The target is a DUF2218 domain-containing protein from Alphaproteobacteria, possibly just one domain of it.

Target sequence: MTETLTYQTGTFTTDHASKYLQQLCKHFAHKIEVEYDPSSARMALPTGPATLAADGDRLTARISGADDAALDRARHIIDDHLKRFAHRENFEAMDWQAA

The binder is an antibody Fv, starting from: VH: EVQLVQSGAEVKKPGESLKISCKGSGYSFRHFQIGWVRQMPGKGLEWMGIINIIQSSRRYSPSFQGQVTISADKSITTAYLQWSSLKASDTAMYYCAREGDDIFSPLEYWGQGTLVTVSS VL: DIVMTQTPLSSPVTLGQPASISCRSSQSLLDGAGDTDLSWLQQRPGQPPRLLIYKASNRFSGVPDRFSGSGAGTDFTLKISRVEAEDVGVYYCMQDLQLPETFGGGTKVEIK

In silico complex, binder last:
């Protein structure tokens, strides 16, 4: 059975988009497969593959999951870590949208 | 409720192959990683490796790289630990464990263990 | 690999008295997100391990408040404020900072 995944995209407007992308990737690489450069990333989250993109002042995360529970876990993983890295910007969560 | 149920005890001879199982239930099996831990008789715990089930990718402790194969079958919600040729030194209790919600969480749920005895 | 060292190897304790178990890591367990990735496991006789404490000091769900964890950097302590009969078993520290995950050698808590 091939996977049937749904996707969500989160955005965070920040002057430090590339910095946060690289911080997330460097941190996660201790525990999961991660490939990244200053502007793009792929991460092998347990819930499904995720990608990050830093484009100017926008950090974008695209997560995947087979159901809402998987997507919720993926959002939590991303948001909790960004909350730690971007605490001085009062970050609480990305703006998550379907697709 | 999260449950991990492992296959029964095994008695084997050196050189034989073996595949033991860990069936997960009560959660979305394919979305959480499963790790394996060895406990030799009277000894402590040793982390063997972990599988990302969606990606079918595995990471092993250096001590176990090339010694065992970790795999999973999503369709029956089961993870496996496999030897192609058992040694007497493989005699141990083997546990599977599921990661927590945070990928930096420790292994939170544990199977009951599978005792493997390898002797001539 | 991160080496985890536990002391003592055995801790005989009178019921109702405190127990204290030490764990030392070969390097800091502080991660990039500011958490200390140290856990404590309990293994009762004949049972699989179970999680007691994660991120150095947080009790896992269902764990009695007589268990507490403390420490930072490389030095960590698990305390049982009043040992009960059900607390007999072996306790392991574990680092979850990086793979491979590694365990301390264990501390046996037993009733005197």
């Amino acid at each position: 059975m091939t996977e049937t995944l749904t996707y969500q995209t989160g955005t965070f407007t920040t002057d430090h988009a590339s910095k946060y992308l690289q911080q997330l990737c460097k941190h996660f690489a201790h525990k999961i497969e991660v490939e990244y450069d200053p502007s793009s990333a792929r991460m092998a989250l347990p819930t499904g593959p995720a990608t990050l993109a830093a484009d100017g002042d926008r950090l974008t995360a695209r997560i995947s999951g087979a159901d809402d529970a998987a997507l919720d876990r993926a959002r939590h993983i991303i948001d909790d870590h960004l909350k730690r890295f971007a605490h001085r910007e009062n970050f609480e969560a990305m703006d998550w949208q379907a697709a | 409720e999260v449950q991990l149920v492992q296959s029964g005890a095994e008695v084997k001879k050196p050189g034989e192959s073996l595949k033991i199982s860990c069936k997960g239930s009560g959660y979305s099996f394919r979305h959480f990683q499963i790790g394996w831990v060895r406990q030799m008789p009277g000894k402590g715990l040793e982390w063997m490796g972990i599988i990302n089930i969606i990606q079918s990718s595995r990471r092993y402790s250096p001590s176990f790289q090339g010694q065992v194969t970790i795999s999973a079958d999503k369709s029956i919600t089961t993870a496996y630990l496999q030897w192609s040729s058992l040694k007497a030194s493989d005699t141990a209790m083997y546990y599977c464990a599921r990661e927590g919600d945070d990928i930096f969480s420790p292994l939170e749920y544990w199977g009951q263990g599978t005792l493997v005895t390898v002797s001539s | 690999d991160i080496v985890m060292t536990q002391t003592p190897l055995s801790s005989p304790v009178t019921l109702g008295q405190p127990a204290s178990i030490s764990c030392r890591s070969s390097q800091s367990l502080l991660d990039g997100a500011g958490d200390t990735d140290l856990s404590w496991l309990q293994q009762r006789p004949g049972q699989p391990p179970r999680l007691l404490i994660y991120k150095a000091s947080n009790r896992f769900s269902g764990v009695p408040d007589r268990f507490s964890g403390s420490g930072a950097g490389t030095d960590f302590t698990l305390k049982i404020s009043r040992v009960e009969a059900e607390d007999v078993g072996v306790y392991y520290c574990m680092q979850d900072l990086q793979l491979p995950e590694t365990f301390g050698g264990g501390t046996k808590v037993e009733i005197k």

The site spans one helical stretch around K26 to K31, the strands and loop from A44 to P49, and further helical residues from A70 to F85, with neighbouring loops contributing. Binder residues are marked HC (heavy chain) or LC (light chain) and numbered sequentially along each chain, without an antibody numbering scheme. Unmarked residues belong to the target. Every structure and every statement about binding here comes from computation, not measurement.

## Variant 1: HC N52V + LC E101W

This pair sharply reduces predicted target engagement relative to the start. Originally, HC N52 hydrogen-bonds to the backbone of A44, and LC E101 forms a salt bridge with K31. Valine has no polar side chain and tryptophan no charge, so neither can reproduce those interactions. The variant cannot be placed reliably on the target, and either substitution could be responsible. The start remains the working design, the best so far.

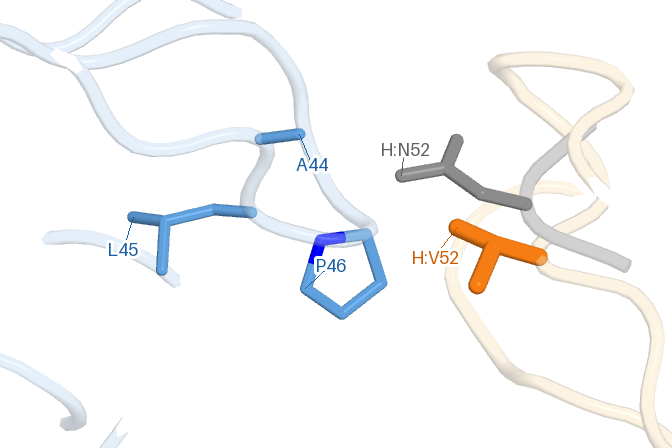
HC N52V near target A44, L45 and P46, with the old side chain in gray, the new one in orange and target residues in blue. Only one of the repeated predictions is pictured each time, with dashes for its possible hydrogen bonds; only those that persist from model to model count as bonds in the text.

## Variant 2: HC H31S + LC G32D

Predicted affinity rises greatly over the working design. LC G32 only grazes the target, whereas LC D32 forms a salt bridge with K26 and rests against H27. HC S31 gives up the histidine's packing against T47 and A70 but keeps its backbone hydrogen bond to R73. Nearby, HC S28 reaches D67 and HC R30 meets A66, while elsewhere LC D96 loses its salt bridge to K31. The new charge pair and a better-seated heavy-chain loop may both help. Both substitutions are carried forward.

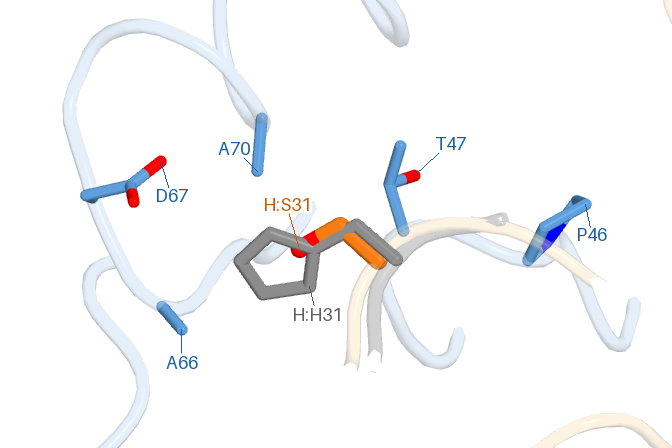
HC H31S beside target T47, A66, D67 and A70.

## Variant 3: HC E99Q

With HC E99Q in place, the binder is predicted to outbind the working design. The glutamate's salt bridge to R73 disappears, and the glutamine only brushes K31 and P46. However, HC D101 now pairs with R73, and HC D102 gains a hydrogen bond to H81. Removing one of three closely spaced acids may let the other two settle better, outweighing lost contacts at HC G100 and HC F104. The substitution is kept.

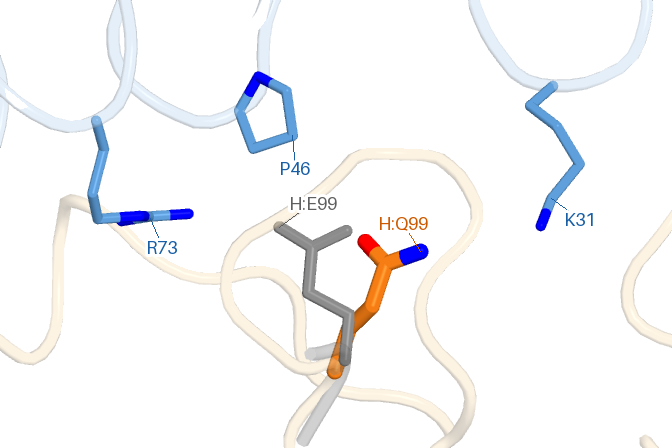
HC E99Q with target K31, P46 and R73.

## Variant 4: HC D101L

HC D101L reduces modelled engagement. The backbone hydrogen bond to R73 survives, but leucine cannot maintain the salt bridge. Leaving the arginine without this polar partner probably costs more than is recovered by a new bridge between LC E101 and K31. The working design keeps its aspartate.

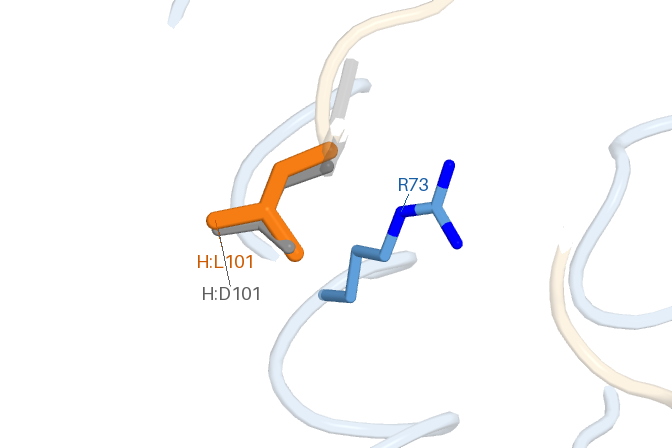
HC D101L next to target R73.

## Variant 5: HC S57L + LC D31S

Computed affinity increases with this pair. Neither new side chain does much directly: HC L57 skims A44, where serine had no stable contact, and LC S31 touches H27 less than aspartate did. The gains lie in the third light-chain binding loop, where LC Q98 packs against H30 and LC E101 bridges to K31. The benefit may therefore be indirect, and cannot be assigned to either substitution. Both join the working design.

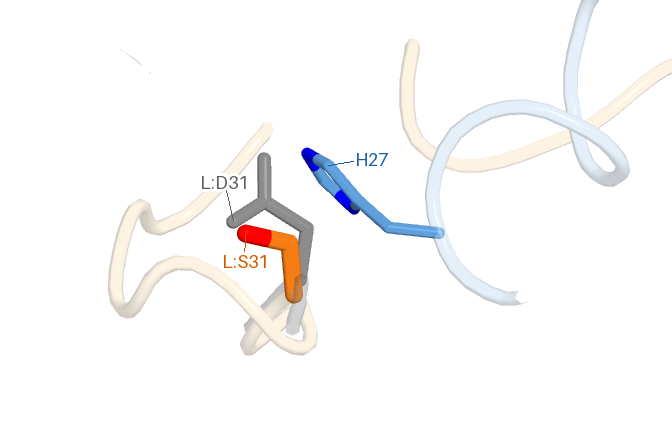
LC D31S next to target H27.

## Variant 6: HC R30I + LC D37L

With these substitutions, the binder appears to match the working design in predicted binding. HC I30 lies against E3 and A66 as arginine did, but the salt bridge to E3 goes, as does the contact between HC I54 and E3. HC F104 picks up F28. LC position 37 makes no lasting target contact with either side chain. Neither substitution is kept.

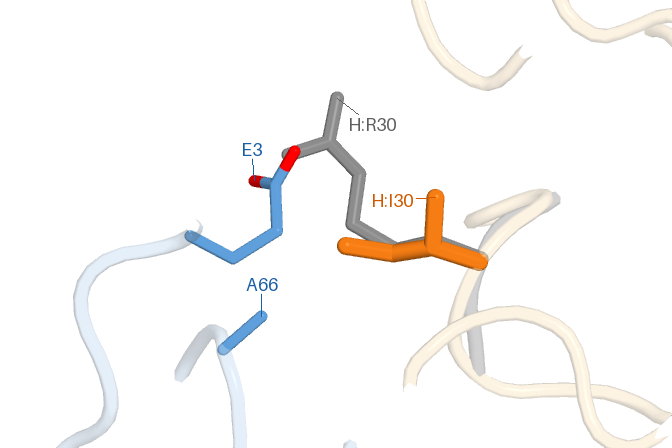
HC R30I with target E3 and A66.

## Variant 7: HC R30I

Alone, HC R30I leaves predicted engagement comparable to the working design. The same two interactions with E3 disappear, while isoleucine preserves the packing against E3 and A66. This suggests that the salt bridge contributes little, and that LC D37L was not masking a penalty. HC R30 stays.

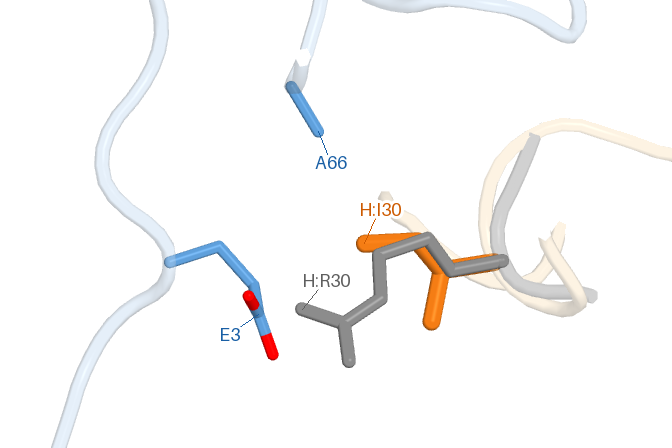
HC R30I as a single substitution, beside target E3 and A66.

## Variant 8: LC L99I

Expected affinity is about level with the working design. Both isomers pack against K31 and share a backbone-to-backbone hydrogen bond with H30. Moving the side-chain branch seems to disturb neither interaction, and the leucine is retained.

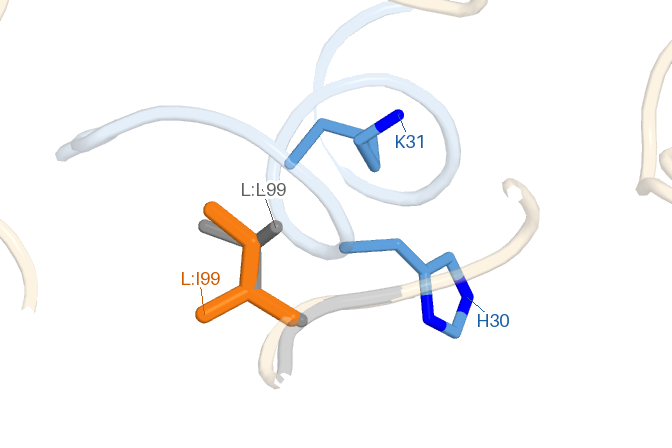
LC L99I with target H30 and K31.

## Variant 9: HC Q33W + LC D96N

Carrying this pair, the binder is predicted to underperform the working design. HC Q33 rests on P46, and tryptophan extends that contact to K31 and I32. LC N96 keeps the backbone hydrogen bond to K31. The contacts do not explain the decline, though crowding by the large ring or loss of negative charge near K31 is plausible. The pair is dropped.

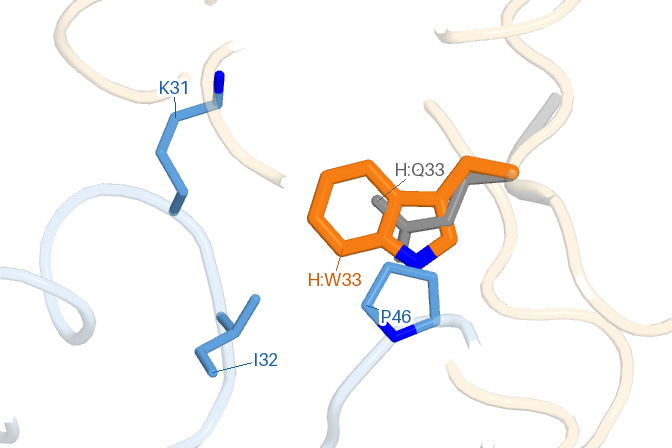
HC Q33W beside target K31, I32 and P46.

## Variant 10: HC S31T + LC D37E

The effect on computed engagement is negligible. HC T31 retains the backbone bond to R73, adds another hydrogen bond to it and packs against A70. LC E37, like the aspartate, finds no consistent target partner. Further polar contacts form with D67 and E3, so a longer contact list need not mean a better design. Neither substitution is adopted.

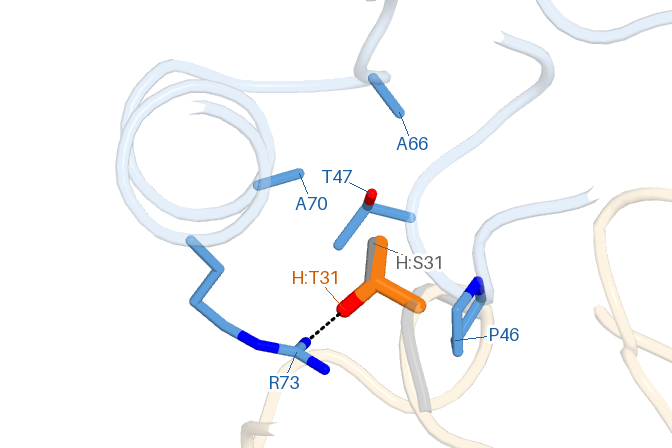
HC S31T near target T47, A70 and R73.

## Variant 11: HC D101E

Predicted affinity roughly matches the working design. Glutamate keeps the backbone bond to R73 and lies against the arginine in place of the salt bridge. Unlike leucine, it preserves a polar, negative group nearby, which may be why it is tolerated. HC D101 remains.

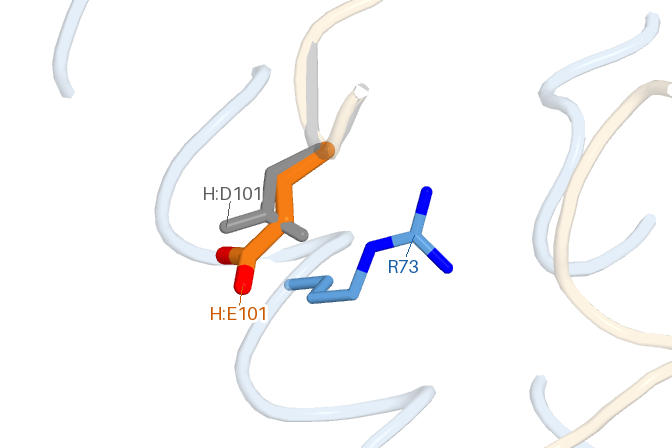
HC D101E next to target R73.

## Variant 12: HC D101Q + LC D32Y

With both acids replaced, the binder is modelled to bind about as well as the working design. HC Q101 trades the R73 salt bridge for a hydrogen bond and packing. LC Y32 loses the K26 salt bridge but spreads across K26, H27, H30 and F85. Hydrogen bonding and aromatic surface may stand in for charge, although opposing effects could also cancel. The working design is unchanged.

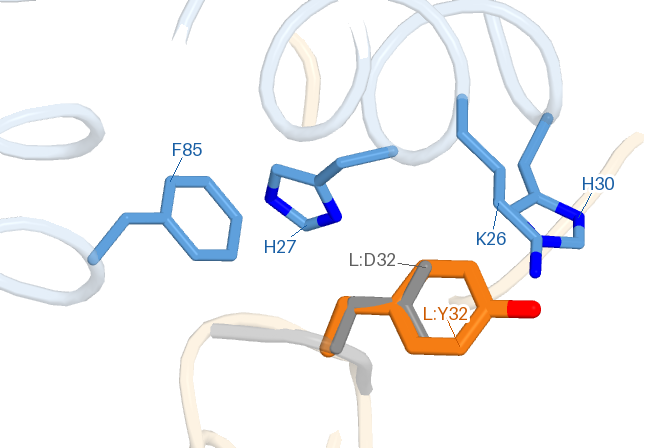
LC D32Y among target K26, H27, H30 and F85.

## Variant 13: HC L57V + LC D32T

This pair lowers predicted engagement. LC T32 hydrogen-bonds to H27 but gives up the K26 salt bridge and the packing against F85. HC V57 contacts E33, where leucine skimmed A44, and heavy-chain contacts with A66, E3 and H81 vanish. Threonine offers neither aspartate's charge nor tyrosine's breadth, a possible cause, but the valine may share the blame. Both are discarded.

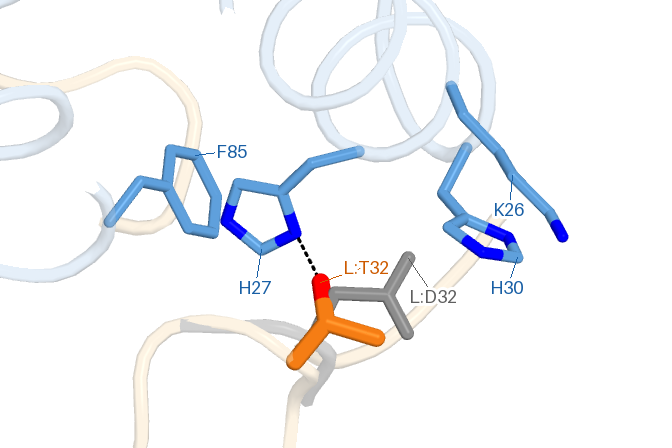
LC D32T among target K26, H27, H30 and F85.

## Variant 14: LC A33N + LC E101D

Computed affinity stays close to the working design. LC N33 keeps alanine's contacts with H27 and R84 and adds a hydrogen bond to H81, while the shorter LC D101 still bridges to K31. HC I103 loses its backbone bond to K31, perhaps offsetting the gain. The pair is not carried forward.

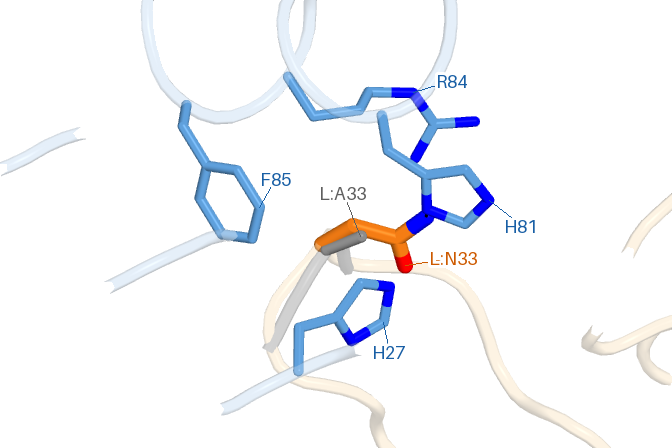
LC A33N with target H27, H81, R84 and F85.

## Variant 15: LC D35E + LC L97H

With these in place, the binder is expected to bind less well than the working design. LC E35 preserves the R84 salt bridge and adds packing, while LC H97, like leucine, hardly reaches H30 and K31. The losses occur at neighbours: LC D32 no longer bridges to K26, LC Q98 leaves H30, and LC L99 loses its backbone bond to H30. One or both substitutions may shift these loops, and neither is kept.

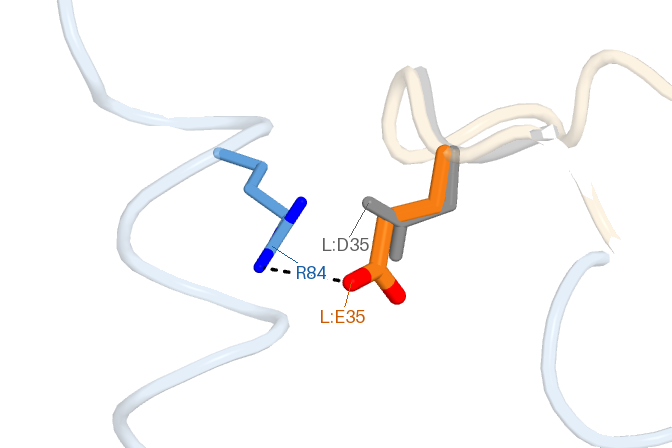
LC D35E next to target R84.

## The final design

The best design overall is variant 5, which carries HC H31S + HC S57L + HC E99Q + LC D31S + LC G32D. It is predicted to bind far better than the start, with a confidently modelled interface.

Final sequence: VH: EVQLVQSGAEVKKPGESLKISCKGSGYSFRSFQIGWVRQMPGKGLEWMGIINIIQSLRRYSPSFQGQVTISADKSITTAYLQWSSLKASDTAMYYCARQGDDIFSPLEYWGQGTLVTVSS VL: DIVMTQTPLSSPVTLGQPASISCRSSQSLLSDAGDTDLSWLQQRPGQPPRLLIYKASNRFSGVPDRFSGSGAGTDFTLKISRVEAEDVGVYYCMQDLQLPETFGGGTKVEIK

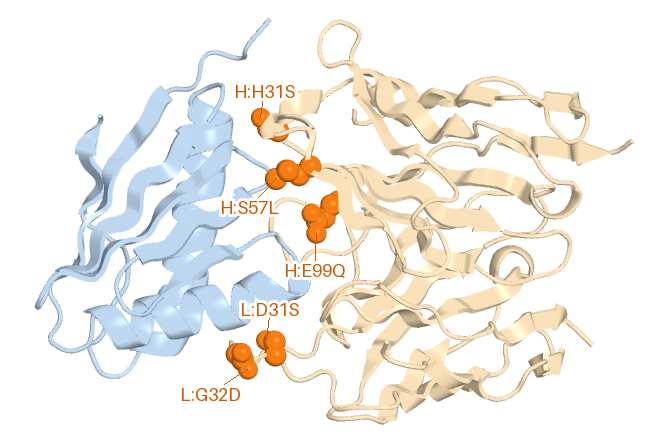
The whole final complex, with the target in pale blue, the binder in pale orange and side chains that differ from the start as orange spheres.

## What this target wants

The predictions favor acidic or polar partners for the target's basic residues. R73 is served by aspartate or glutamate at HC 101, with glutamine tolerated in a paired variant, and neutral glutamine is preferred to glutamate at HC 99. K31 pairs with an acid at LC 101, and R84 with one at LC 35. Near K26 and H27, LC 32 suits aspartate, or possibly a broad aromatic ring.

Between these charges, hydrophobic HC I103 and HC F104 cover the surface around H27, F28, I32 and P46, while HC N52 hydrogen-bonds to the strand backbone at A44 and L45. The better designs carry a small polar residue at HC 31, along with HC L57 and LC S31. Both HC 30 and LC 99 accept isoleucine.

The predictions argue against leucine at HC 101 and, most strongly, against making HC 52 and LC 101 hydrophobic together. Tryptophan at HC 33, threonine at LC 32 and glutamate at LC 35 each belong to a disfavored pair and call for caution, as do their partner substitutions. Added contacts alone do not ensure better predicted binding, so check what each substitution does to its neighbours.